The starting design was a 122-residue nanobody set against a RapZ C-terminal domain-containing protein from Streptomyces, lying across a helical face and a neighbouring strand.

Target: MASIRITSYGTGHNDAPTAPDPVVVDTTALRNPPDDPAVRARLTQLTGRHADVAAYVLATPGAHDLIDNARRSIEQRIEGGEQRIDVHVHCYGGRHRSVAIAELLAVDLSVLDDYVHIHHRHIDQPILPARTTA

Starting binder: QVQLVESGGALVQPGGSLRLSCAASGFTSSYYAMRWYRQAPGKEREWVAGIIVINGYLSYEDSVEGRFTISRDDARNTVYLQMNSLKPEDTAVYYCTKVEIDIEEGVAKTYWGQGTQVTVSS

This is the structural model for those sequences.
Amino acid sequence: MASIRITSYGTGHNDAPTAPDPVVVDTTALRNPPDDPAVRARLTQLTGRHADVAAYVLATPGAHDLIDNARRSIEQRIEGGEQRIDVHVHCYGGRHRSVAIAELLAVDLSVLDDYVHIHHRHIDQPILPARTTA
Amino acid sequence: QVQLVESGGALVQPGGSLRLSCAASGFTSSYYAMRWYRQAPGKEREWVAGIIVINGYLSYEDSVEGRFTISRDDARNTVYLQMNSLKPEDTAVYYCTKVEIDIEEGVAKTYWGQGTQVTVSS
């Protein structure tokens, strides 16, 4: 039985979590609600815990591959005998993409005997200005 | 309170088909997954198939992919496992599970059904 500790965060807050050898999941390439005029007004005010934000982010081609790759890395560490695995999931703002992917990964990783903890480091921080132009 | 009730387990011939059902009550979160596990006598429980309910993403263990199909019926809060081309090694107790995040504790929680027996033999 392993303890898996998933932390989401936003690199734009200059407050990254620390651990000696984390699994790093970079979600910055996934679709970002503040950058999309079609959904910006509604989805920006929600977080990645909301189903509509999660569905939007997951519609990015390759989003499930990102989750699958992270899961395989974690499973390999468990098979190798690691008892604590730190997983750091990030985007720029830490409210949408990284939160959604962290939640989905946590649900995907919940195997019989593993403890999965999740913490959203910047979910309550201010919404940062959009980094991408249309 | 989350409750899961499996049904549909039976004795079936090799090459046959069977459809398992898992009726779920109580949605406590927008994020959850439904999964099927199985446990053969003297073996550890193993994951078989899963669905992330929010977007319908499906996943399968390699040995059942192409033979088993997981699906759901939102109107009935029911998840199904269609099992085709059954083999004796598919003999097991099949468990339905629901996984969701407990927001206050920040922990993934898994709820288990009681299981339904599938036996594949001549």

Numbering is sequential along each chain, not an antibody scheme. In CDR1, binder Y31 sat among target R49, A54, E103 and L104. CDR2 reached target H64 and D68, while CDR3 made backbone hydrogen bonds with target V116 and I118. All structures and binding changes here were computed, not measured. Each variant was compared with the parent, the best design up to that point.

The first variant combined Y57E and V99I. Binder Y57 had touched target H64 and hydrogen-bonded to D68, and binder V99 had rested on target V107 and S110. The pair didn't move predicted binding and was dropped. Glutamate only grazed target H64 and isoleucine kept just target V107, suggesting the lost contacts mattered little.

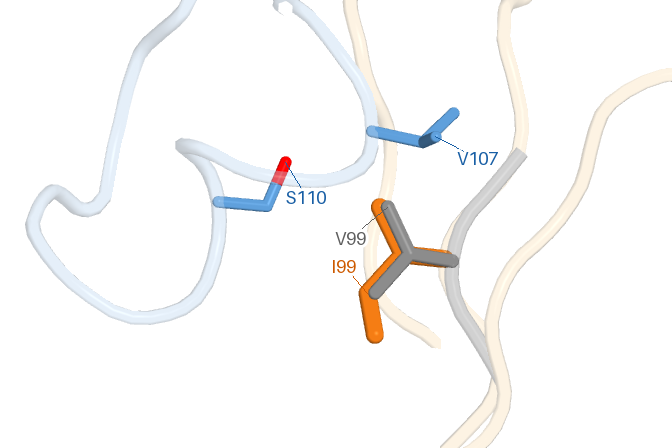
V99I beside target V107 and S110, with the old side chain gray, the new one orange and target residues blue. Throughout, dashed lines are the polar contacts of just the one model drawn; a bond that most other predictions lack is treated as absent in the text.

S30Y and I101Y replaced a serine that brushed target A51 and an isoleucine lying on target A106 and V107. This variant showed reduced predicted binding. It could not be placed reliably, so no contacts explain the loss.

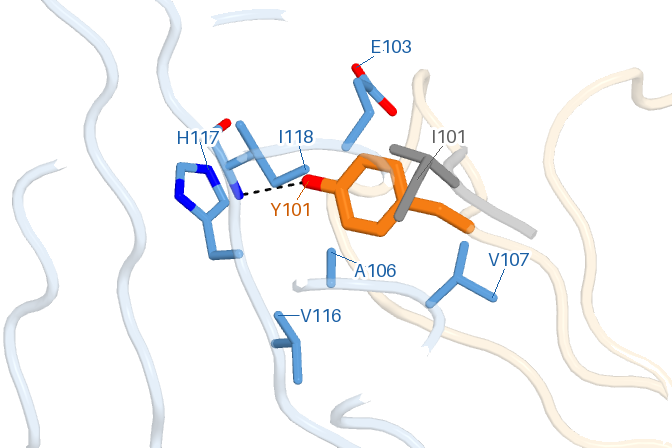
I101Y near target A106, V107 and I118.

N55V and I101R changed that same isoleucine and an asparagine hydrogen-bonded to target H64. The set was predicted to underperform the parent. Valine met target A55 and L58, and arginine added target I118, but binder V99 and A108 each lost a packing contact. A long, charged residue may have unsettled CDR3, though either swap could be responsible.

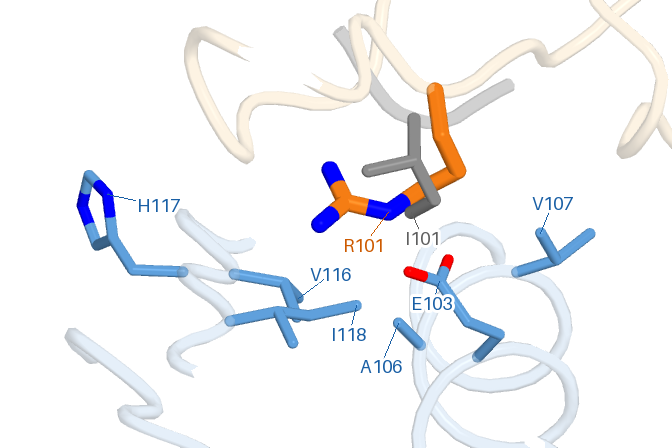
I101R with target E103, A106, V107 and I118.

I101Y was then paired with I103D, which replaced an isoleucine leaning on target R49. Adding both was expected to make binding far weaker. No dependable pose emerged, so there was no evidence that aspartate paired with that arginine.

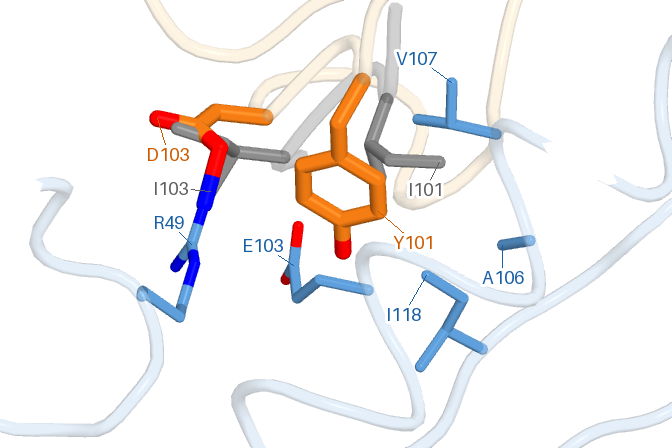
I101Y and I103D near target R49, E103, A106 and V107.

I103Y alone changed the same contact with target R49. It left modelled binding about level and was not kept. Tyrosine held that contact and added packing and a hydrogen bond with target E103, which brought no clear benefit here.

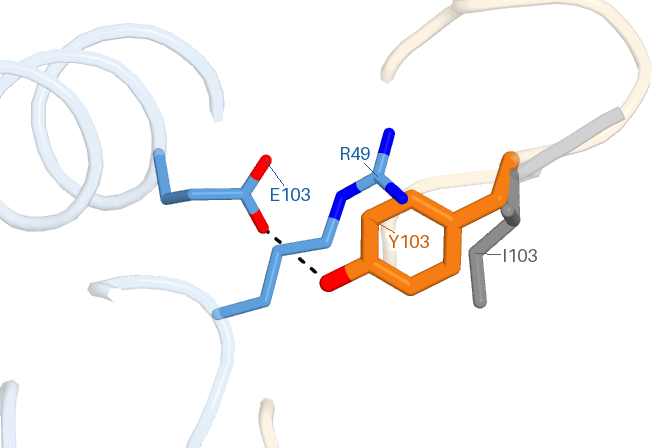
I103Y with target R49 and E103.

N55I and Y57K replaced CDR2's hydrogen-bond partners for target H64 and D68. The variant showed improved predicted binding and became the parent. Isoleucine nestled against target L58, H64 and L104, while lysine formed salt bridges with target D68 and D108, despite target R71 nearby. Hydrophobic burial and charge pairing could both have helped.

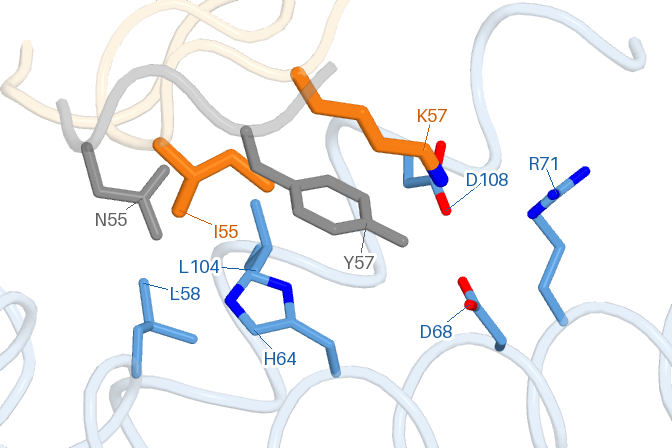
N55I and Y57K among target L58, H64, D68, R71, L104 and D108.

S30I replaced a serine that only skimmed target R49 and A51. It outperformed the parent in the prediction and was carried forward. Isoleucine lay against target R49, H50 and A51, probably covering surface that serine was too small to reach.

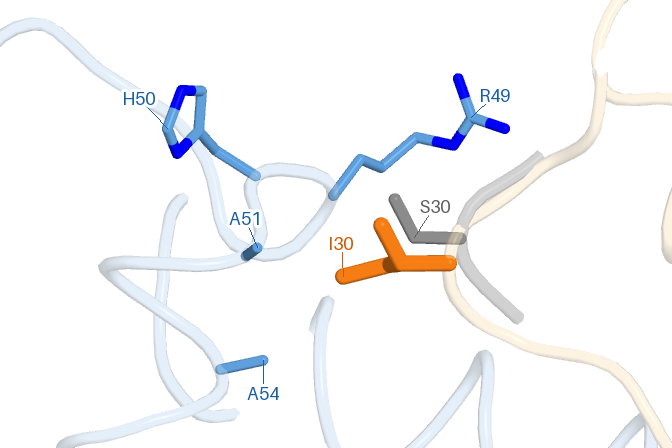
S30I beside target R49, H50 and A51.

Next came Y31M with R35F. The tyrosine had hydrogen-bonded to the target G48 backbone amid R49, A54, A100, E103 and L104, and the arginine had bonded to the backbone of target V107 and S110. Together the swaps were expected to weaken binding greatly. Methionine retained only target L104, and phenylalanine rested on target V111. Lost hydrogen bonds and ring packing were the likely cost.

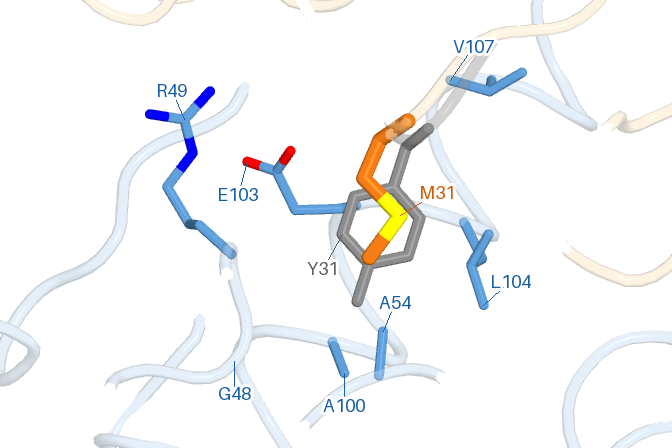
Y31M among target G48, R49, E103 and L104.

Y31T and K57N removed that tyrosine along with the lysine bridging target D68 and D108. The combination impaired predicted binding. Neither new residue held a lasting contact with the target, presumably because both were too short.

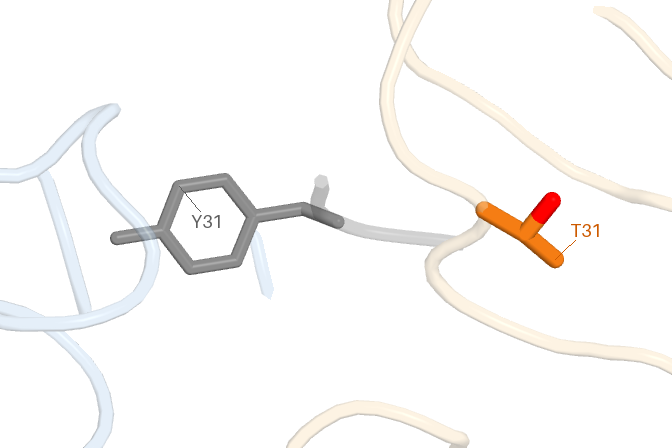
Y31T, with the old binder laid onto the new pose and no target residue close enough to draw.

Y32F and V107I changed binder Y32, which grazed target V107, and the binder's own V107, which lay on target Y115. This variant showed essentially unchanged computed binding and was set aside. Phenylalanine stayed peripheral, and isoleucine added target H117 without evident gain.

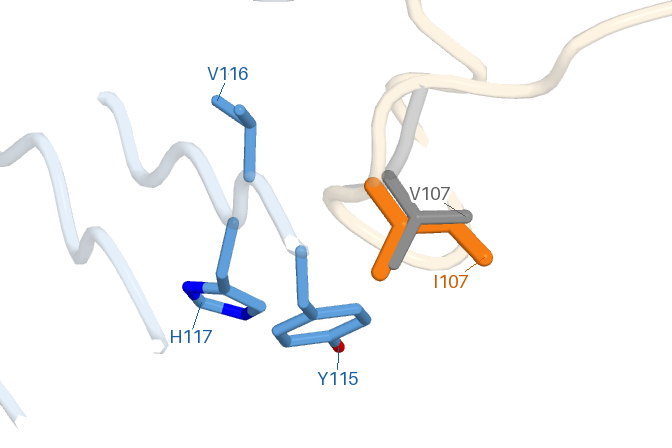
Binder V107I beside target Y115, V116 and H117.

Y31W and G106I enlarged the tyrosine at target G48 and a glycine whose backbone paired with target I118. The set fell far below the parent in predicted binding. Tryptophan kept similar packing but moved its hydrogen bond to the target R49 backbone, while isoleucine kept the pairing and added packing on target I118. Binder I30 and I101 each lost a contact, so extra bulk may have shifted the fit, but the contacts hardly explain so large a drop.

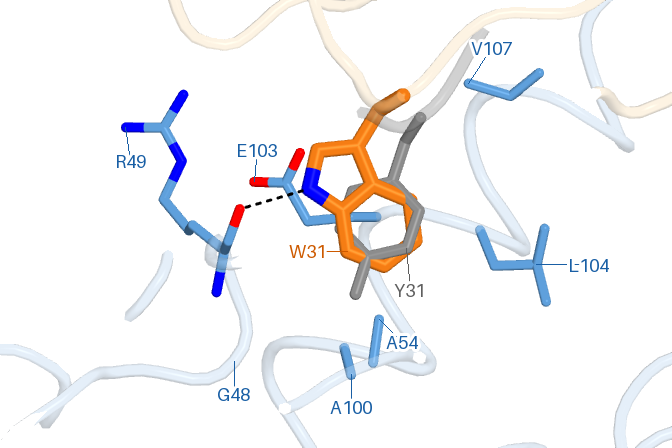
Y31W among target G48, R49, A54, E103 and L104.

Y31R changed only the tyrosine wedged between the target's G48 loop and helices. This swap was predicted to make binding far weaker. Arginine hydrogen-bonded to the backbone of target G48 and R49 and formed a salt bridge with target E103, yet gave up target A54, A100 and L104. Extra polar bonds apparently could not replace the ring's nonpolar fit.

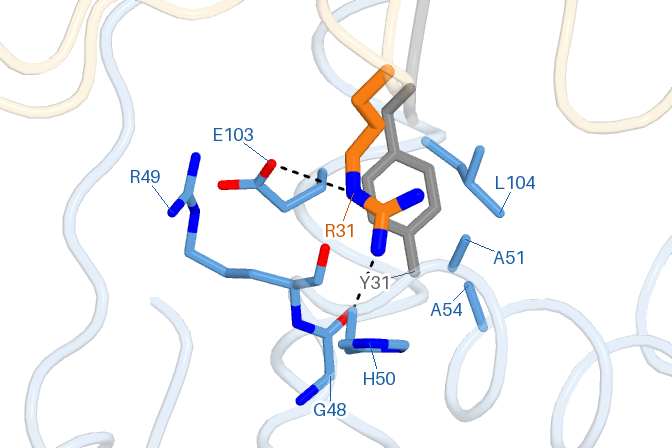
Y31R with target G48, R49, A54, E103 and L104.

A33D and K57N replaced an alanine just reaching target V107 and the lysine paired with target D68 and D108. They reduced modelled binding. Aspartate pressed on target V107, but asparagine again found no stable partner. Both K57N variants fared worse, which points to the salt bridges, though neither isolated them.

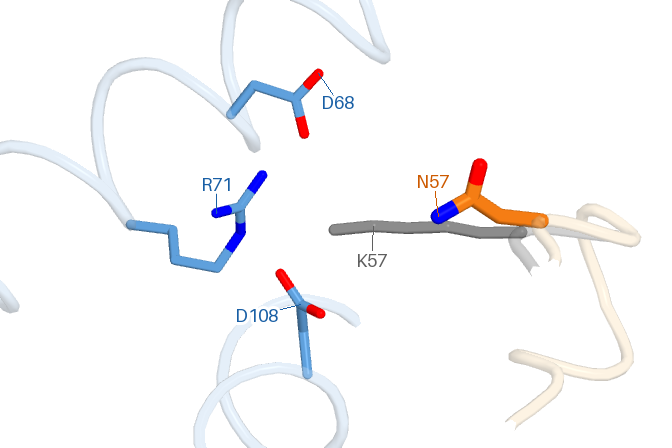
K57N near target D68, R71 and D108.

I30L and R35K altered an isoleucine on target R49, H50 and A51 and the arginine bonded to target V107 and S110. The variant showed about the same predicted binding, so the parent stayed. Leucine kept target H50 and A51, and lysine kept the bond to the target V107 backbone. Similar chemistry seemed sufficient at both positions.

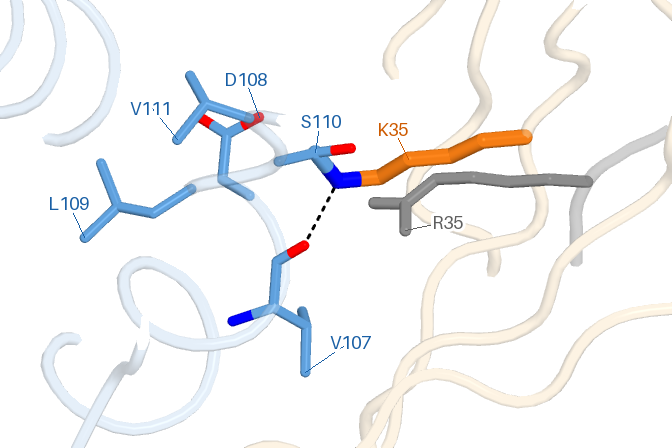
R35K beside target V107, S110 and V111.

I103Y and V107I were combined, replacing binder residues that touched target R49 and Y115, respectively. The pair was predicted to outperform the parent and was kept. Tyrosine again hydrogen-bonded to target E103, isoleucine moved onto target H117, and binder W47 and I101 gained target V111 and I118, respectively. Each swap had appeared in a neutral variant, so the benefit may depend on their pairing or on the swaps already kept.

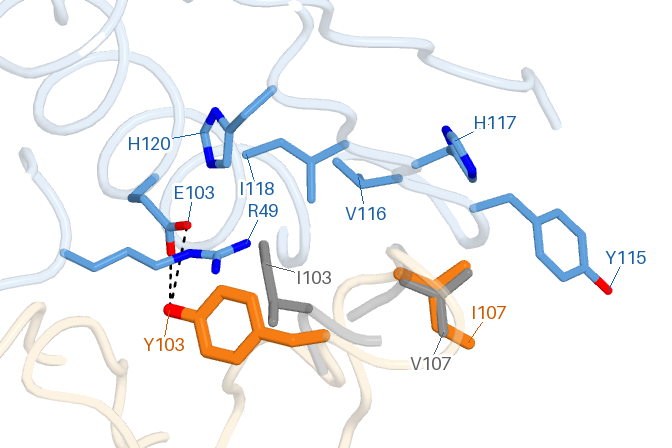
Binder I103Y and V107I with target R49, E103, Y115 and H117.

That variant was the best overall. It carried S30I, N55I, Y57K, I103Y and V107I, with a confidently modelled interface and far better predicted binding than the start.

Final binder: QVQLVESGGALVQPGGSLRLSCAASGFTSIYYAMRWYRQAPGKEREWVAGIIVIIGKLSYEDSVEGRFTISRDDARNTVYLQMNSLKPEDTAVYYCTKVEIDYEEGIAKTYWGQGTQVTVSS

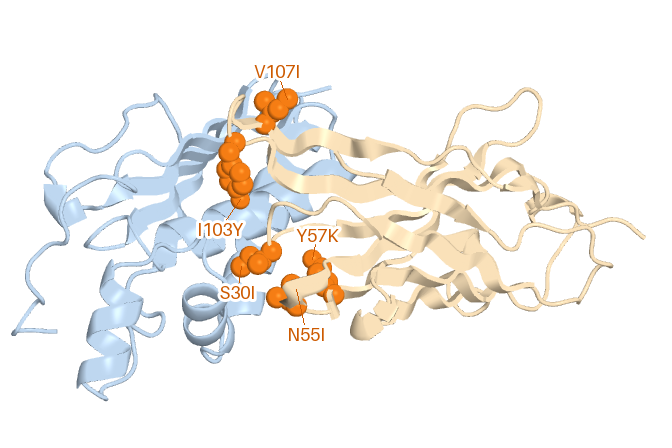
The final complex, with the target pale blue, the binder pale orange and side chains that differ from the start as orange spheres.

For this target, the predictions favor tyrosine at binder position 31, where it combines ring packing with a hydrogen bond to target G48. Around it they favor aliphatic residues at binder 30 and 55, covering target A51 and L58, and lysine at binder 57, facing target D68 and D108. Binder 35 suits a long hydrogen-bond donor, arginine or lysine. In CDR3 they favor isoleucine at 101 and tyrosine at 103 together with isoleucine at 107, while binder G106 and A108 pair with the target strand. They argue against replacing binder Y31 and, less certainly because those swaps came in pairs, against bulky or charged residues at 101 and asparagine at 57.